# Designing a minibinder against a Shouchella glutaredoxin domain

The starting design is a helical minibinder of 63 residues, set against a glutaredoxin domain-containing protein from Shouchella. The target sequence may cover just one domain.

Target: MSIDVFTKYGCPPCKLLKMWLNKNGIAYNEKPLEIEKNMNEFIERKGSGYPLIVIKEADEEKVFLGNTPKLKKYLREKYTSK

Starting design: DSKKFKRKIFKIFKRIIRRTAKEEGESEEFAEALIRILREELPKMYNLSSMINFFNQVISVLL

Predicted complex (target, then binder):
């Protein structure tokens, strides 16, 4: 299972999400849109905003847009639920 | 005035963040980092609904 987080400079929801992921010990790959490779992937995925979160598990891929309760609920169920 | 109102709202949000961080066992440094983000972003908003929505995003980091 891998977590990619597409971010942009000056993005408060991106910063808040990273703080939450770090607090909960959830490993992720940050993909700053300022790097051309990441921007190209973001466009290919038809990204419409940031943060964009791509979660890959086995043969499945799940995409979330934004720092949302739905994303956090999903991740808690996968990573931080007791 | 509008500026005084925003300062009152910010004081309330700060108090809640500090209390919630303490209740959740987070460090004072972590709480102050969240407060700094709130301080930087809240002035950019011009209705209470937007301020509350952003505050909920901030507080949810602690929960």
């Amino acid at each position: 299972m891998s977590i990619d987080v597409f971010t942009k400079y000056g993005c408060p929801p991106c910063k808040l999400l990273k703080m939450w992921l770090n607090k909960n010990g959830i490993a992720y790959n940050e993909k700053p849109l300022e790097i051309e490779k990441n921007m190209n992937e973001f466009i290919e995925r038809k990204g419409s905003g940031y943060p964009l979160i791509v979660i890959k598990e086995a043969d499945e891929e799940k995409v979330f847009l934004g720092n949302t309760p739905k994303l956090k609920k999903y991740l808690r169920e996968k990573y931080t639920s007791k | 005035d509008s500026k005084k109102f925003k300062r009152k709202i910010f004081k309330i949000f700060k108090r809640i963040i500090r209390r919630t961080a303490k209740e959740e066992g987070e460090s004072e440094e972590f709480a102050e980092a969240l407060i700094r983000i709130l301080r930087e972003e809240l002035p950019k908003m011009y209705n209470l609904s937007s301020m509350i929505n952003f505050f909920n995003q901030v507080i949810s980091v602690l929960l």

The binder lays its second and third helices against a largely helical face of the target. Its F30, L34, I37, F54, V58 and V61 cover a patch around the target's L16 and M19, with polar contacts to the target's K23, K72 and R76 at the edges.

All structures and outcomes here come from computer prediction, and none is measured. Each round makes one or more swaps in the best design so far and is compared with that design.

## The outer helix and the contact with target P12

Is any binding benefit predicted from K3R, in the binder's first helix, where lysine has no steady contact with the target?

No benefit, no harm. Arginine keeps the positive charge and also stays clear of the target, which probably explains the tie. The starting design stays.

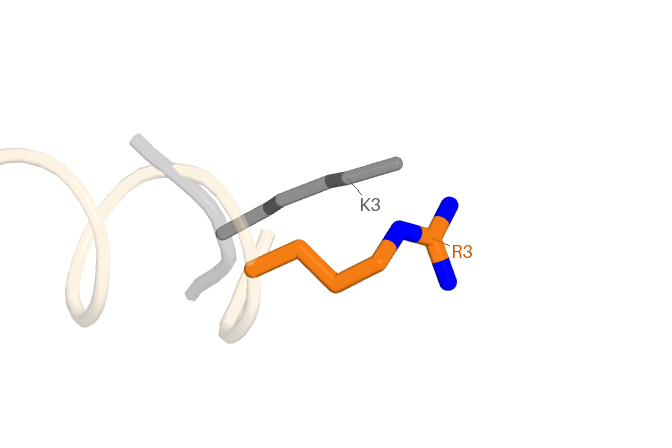
Binder swap K3R has no target residue near enough to draw; close-ups show the old side chain in gray, the new one in orange and target residues in blue. Dashes in these pictures mark polar contacts in a single prediction; the text follows the consensus of the predictions, so the two can differ.

Binder E41, in the second helix, rests against the target's P12. Does the E41K variant outperform the starting design in predicted binding?

No, it underperforms badly, and the model cannot place it reliably on the target. Reversing the charge may be costly because the target's positive K15 lies a helical turn from P12.

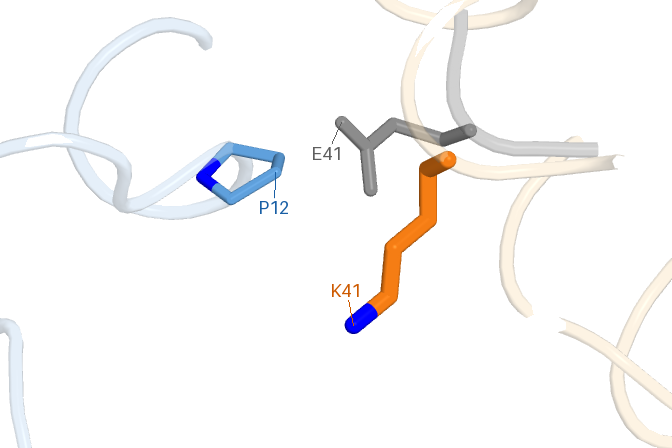
Binder swap E41K is shown with target P12.

Binder A33 grazes the target's M19, E41 meets its P12, and F54, in the third helix, covers its P12 and L16. Would A33N, E41L and F54L together make predicted binding worse or better?

Much worse. No dependable bound structure emerges, and with the swaps made together, none can be singled out as the cause.

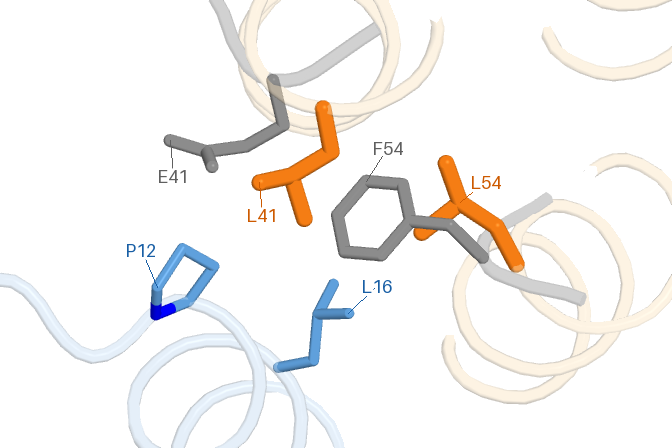
Binder swaps E41L and F54L are shown with target P12 and L16.

## The rim and the patch around target M19

Binder S60, late in the third helix, hydrogen bonds to the target's K72. Does S60Y leave modelled binding better or worse?

Neither; it looks about equal. Tyrosine gives up the hydrogen bond and leans on the target's P69, plausibly trading one modest contact for another. Serine stays.

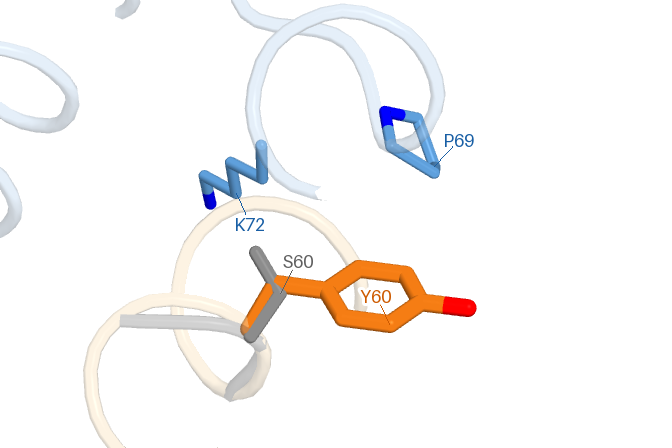
Binder swap S60Y is shown with target P69 and K72.

Binder E26, in the loop before the second helix, lies against the target's K23 and forms a salt bridge with it. Does E26I bring any predicted benefit?

No gain, but no loss either. Isoleucine still lies against K23, and the backbone of binder V61 picks up a hydrogen bond to that lysine. These contacts may offset the lost charge pair. The swap is not kept.

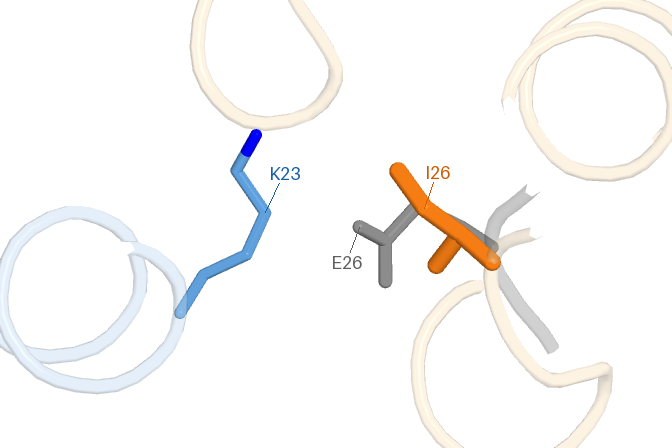
Binder swap E26I is shown with target K23.

Binder L34, in the second helix, presses against the target's M19. Is the L34W variant predicted to outperform the starting design?

No, it falls far short, with no trustworthy placement on the target. Tryptophan is hydrophobic too, but its double ring is probably too bulky for the space leucine fills.

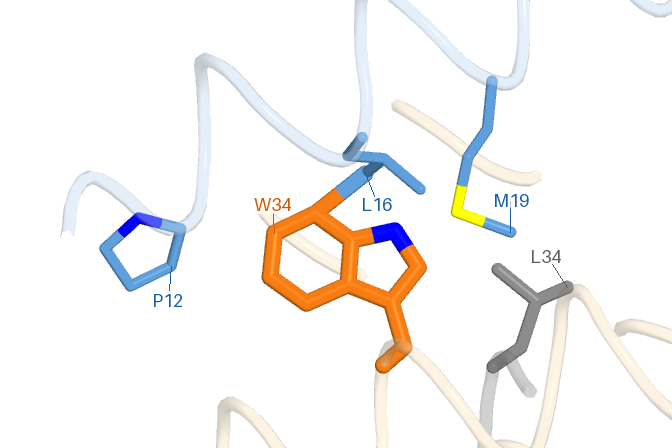
Binder swap L34W is shown with target P12, L16 and M19.

Binder E26 pairs with the target's K23, V58 sits on its L16, and S60 bonds to its K72. Would E26P, V58F and S60A make this binder worse or better in the prediction?

Far worse, and how it would sit is uncertain. Phenylalanine could crowd L16, or proline could distort the binder's loop, but this round cannot separate the causes.

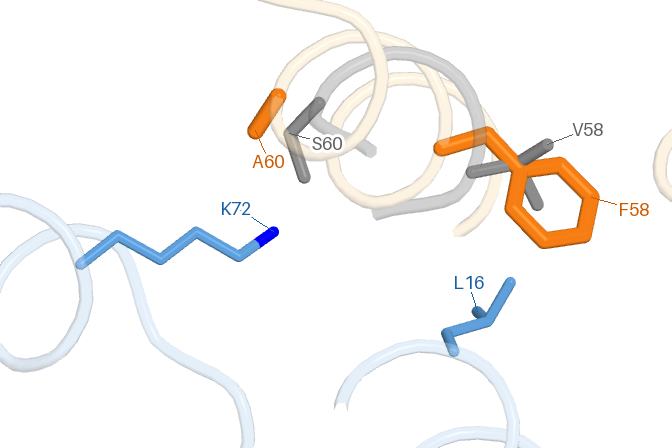
Binder swaps V58F and S60A, overlaid on the earlier design's pose, are shown with target L16 and K72.

Binder A33, in the second helix, only brushes the target's M19. Does A33E leave predicted binding better or worse?

Better. Glutamate reaches the target's K15 and forms a salt bridge, the likeliest source of the gain. Elsewhere, binder Q57 hydrogen bonds to the target's N67 and the backbone of binder L62 to its K23, while binder V61 loses contact with its L16. A33E is carried forward into the best design so far.

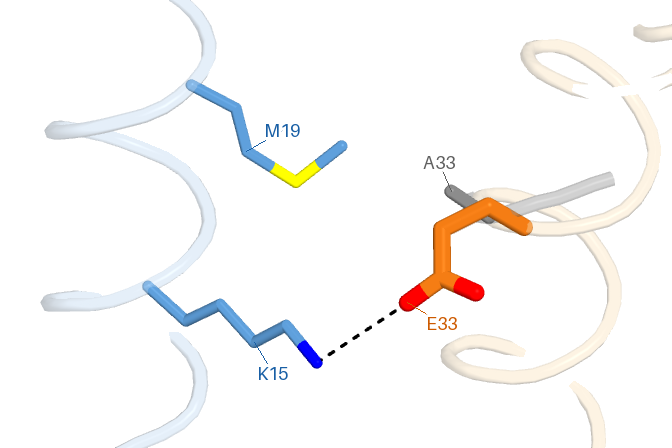
Binder swap A33E is shown with target K15 and M19.

## Along the face from target P12 to K23

Binder E41 still rests on the target's P12. Is there any computed benefit from E41S?

No benefit and no harm, although serine hardly reaches P12. Neither the glutamate's charge nor its packing seems essential, which suggests that E41K suffered from what lysine brought in. Glutamate stays.

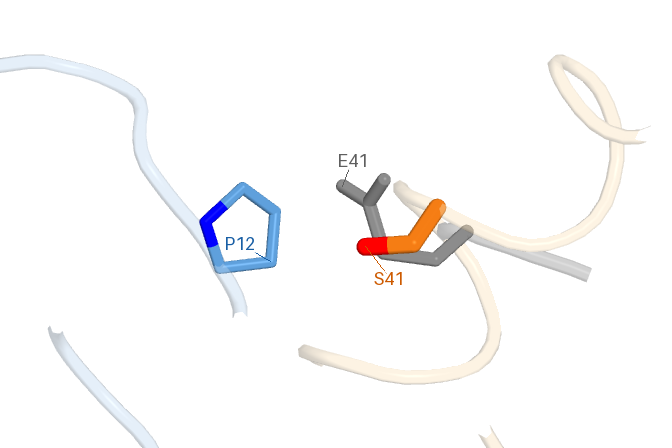
Binder swap E41S is shown with target P12.

Binder V61, near the end of the third helix, nestles against the target's M19 and W20. Does V61Y outperform the best design so far in modelled binding?

No, it underperforms by a wide margin and has no reliable docked position. A long aromatic side chain probably cannot fit where the compact valine sits.

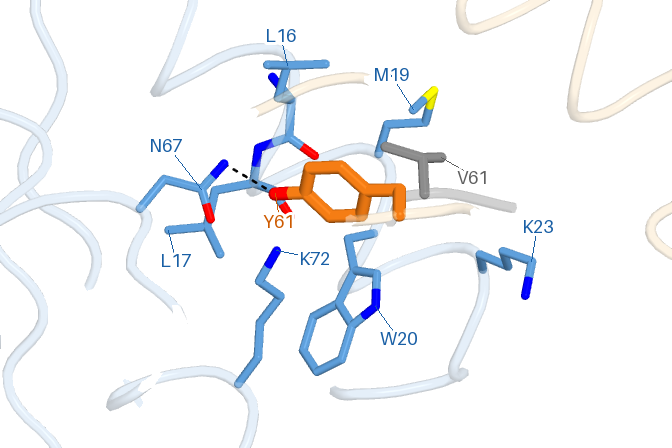
Binder swap V61Y is shown with nearby target residues, including L16, M19, W20 and K23.

Binder E41 touches the target's P12, S60 hydrogen bonds to its K72, and the L62 backbone bonds to its K23. Would E41K, S60I and L62F make expected binding worse or better?

Much worse. Each position keeps its partner, though I60 now touches K72 without the hydrogen bond. Binder I37 and E40 gain contact with the target's P12, E40 pairs with its K15, and Q57 loses its bond to the target's N67. E41K is a suspect, given its earlier result alone, but the other swaps may contribute.

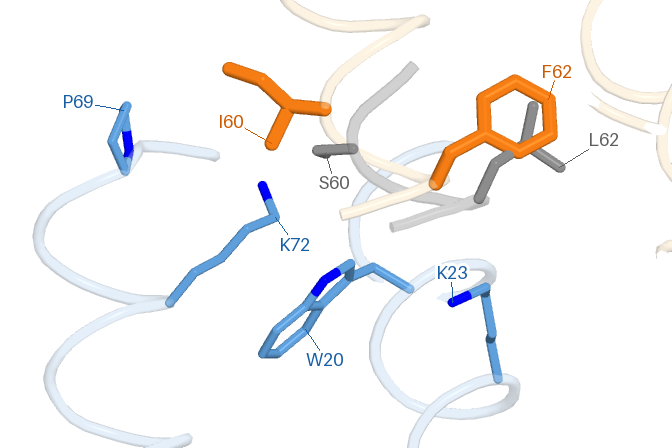
Binder swaps S60I and L62F are shown with target W20, K23, P69 and K72.

Binder F30, in the second helix, lies across the target's M19 and K23. Does F30L leave predicted binding better or worse?

Better. Yet leucine only skims M19, and binder E26 no longer lies against the target's K23, though their salt bridge remains. The contacts do not explain the gain; perhaps a smaller side chain lets the helix settle more easily. F30L joins A33E in the best design so far.

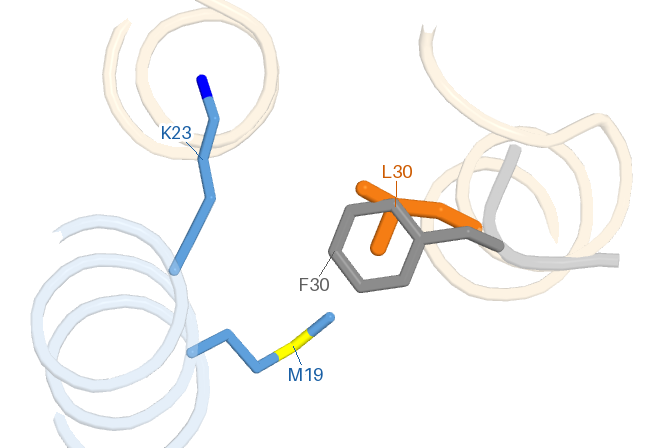
Binder swap F30L is shown with target M19 and K23.

## The surface at target P12 and L16

Binder F54 covers the target's P12 and L16. Is any binding benefit expected from F54W?

None. It is a serious liability in the prediction. Tryptophan keeps both partners and adds the target's P13, and binder E26, E33 and V61 gain packing, but binder Q57 loses its hold on the target's N67. The larger ring may push the third helix out of its preferred position, even as contacts are added.

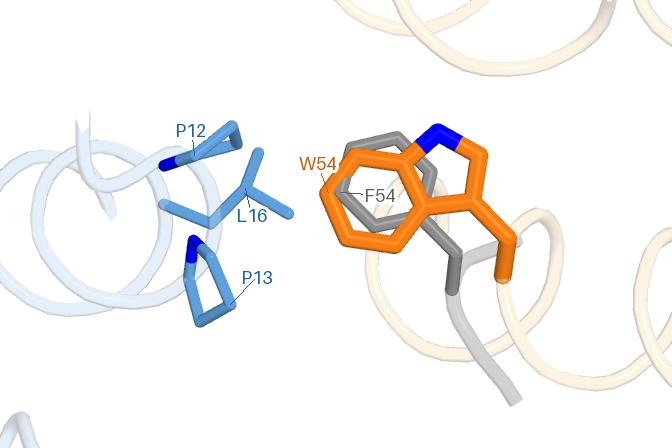
Binder swap F54W is shown with target P12, P13 and L16.

Does F54I, replacing the same ring over the target's P12 and L16, outperform the best design so far in predicted binding?

No, they perform alike. Isoleucine keeps L16 and lets go of P12, while binder Q57 meets the target's P13 and binder V61 its W20. An aromatic ring seems unnecessary here. Phenylalanine stays.

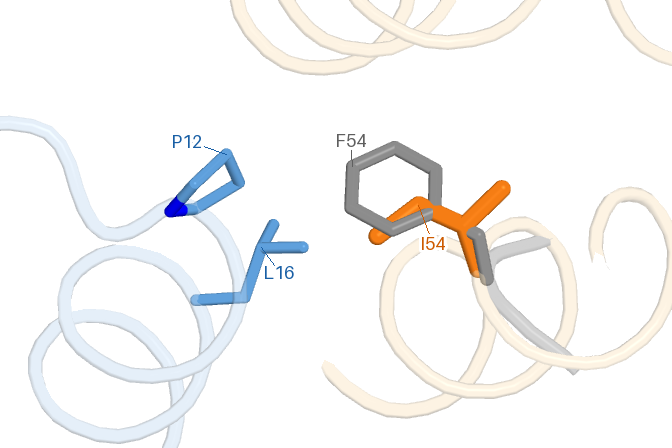
Binder swap F54I is shown with target P12 and L16.

Binder E41 and F54 both touch the target's P12, F54 also covers its L16, and the terminal L63 grazes its K23 and R76. Would E41Y, F54Y and L63V make modelled binding worse or better?

Far worse. Both tyrosines touch P12, but Y54 exchanges L16 for the target's P13, while V63 remains marginal. Added packing by binder E33 and V61 does not make up the difference. Crowding near P12 or uncovering L16 could be responsible, though no swap is isolated.

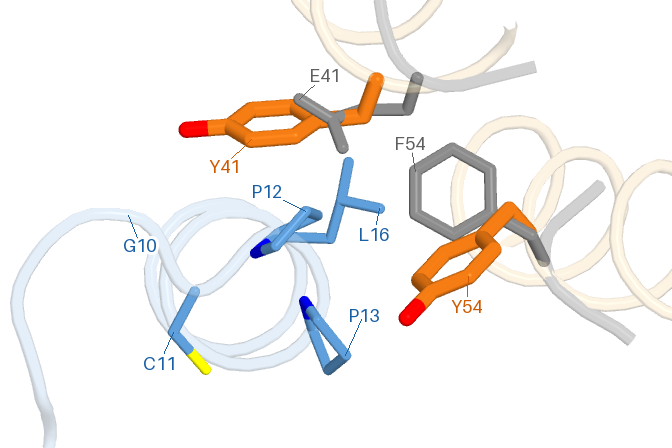
Binder swaps F54Y and E41Y are shown with target G10, C11, P12, P13 and L16.

## The charged edges

Binder E26 forms a salt bridge with the target's K23, while K4 in the first helix and N56 in the third have no steady target contact. Do K4R, E26D and N56D leave predicted binding better or worse?

Better. D26 keeps the salt bridge, D56 just reaches the target's P69 and K72, and R4 stays away. Binder L30 now lies against the target's K23, and V61 against its W20. A shorter acid at 26 or a new negative charge near K72 could help, but the credit cannot be divided. All three swaps are carried forward.

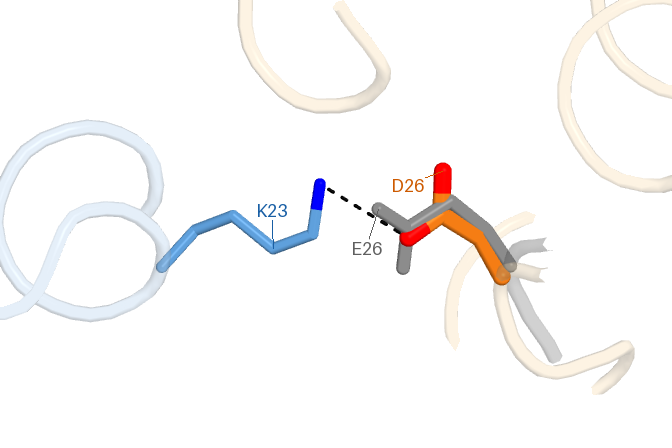
Binder swap E26D is shown with target K23.

Binder R36, in the second helix, holds a positive charge near the target's K15, while K8 and S50 make no steady target contact. Is any benefit predicted from K8R, R36E and S50A?

No benefit, no harm. The close pairing of like charges disappears, but none of the new residues engages the target steadily. That repulsion may have cost little. The swaps are not kept.

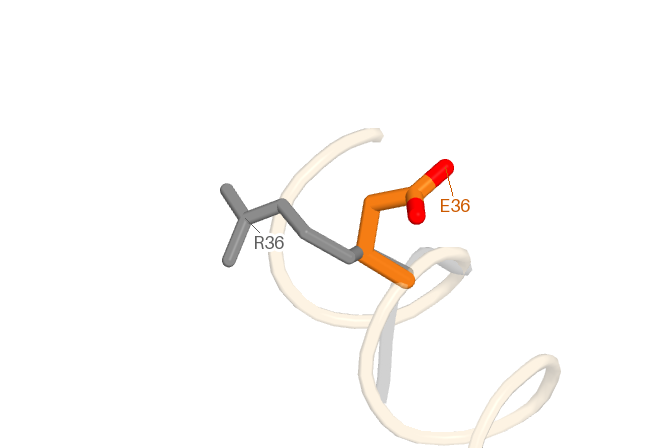
Binder swap R36E is shown with no target residue near enough to draw.

## What this target wants from a binder

The best design overall carries K4R, E26D, F30L, A33E and N56D. It is predicted to bind far better than the start, with a confidently modelled interface.

Final design: DSKRFKRKIFKIFKRIIRRTAKEEGDSEELAEELIRILREELPKMYNLSSMINFFDQVISVLL

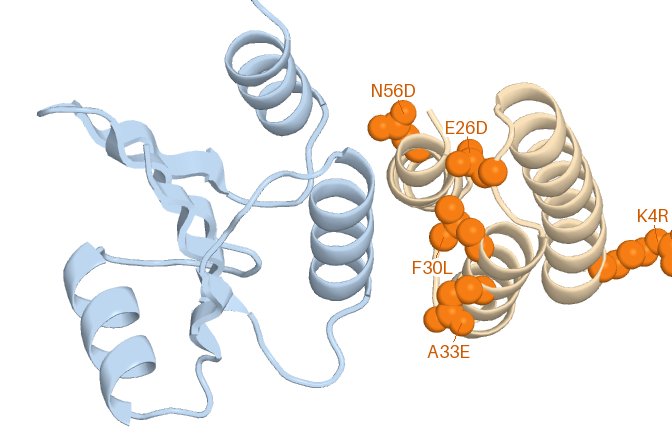
The whole final complex shows the target in pale blue and the binder in pale orange, with side chains that differ from the start as orange spheres.

The predictions favor a hydrophobic core of moderately sized side chains. Binder L34, I37, V58 and V61 together cover the target's L16, M19 and W20. Leucine is preferred to phenylalanine at binder position 30, and either phenylalanine or isoleucine serves at 54. Extra bulk is the clearest thing to avoid: L34W, F54W and V61Y each sharply weaken predicted binding.

Around that core, the predictions favor acidic side chains facing the target's lysines. Binder E33, paired with the target's K15, has the most direct support. D26 by the target's K23 and D56 near its K72 are supported only as part of a group, and isoleucine is tolerated at 26. Binder position 60 accepts serine or tyrosine. Position 41, beside the target's P12, accepts glutamate or serine, but lysine there is strongly disfavored.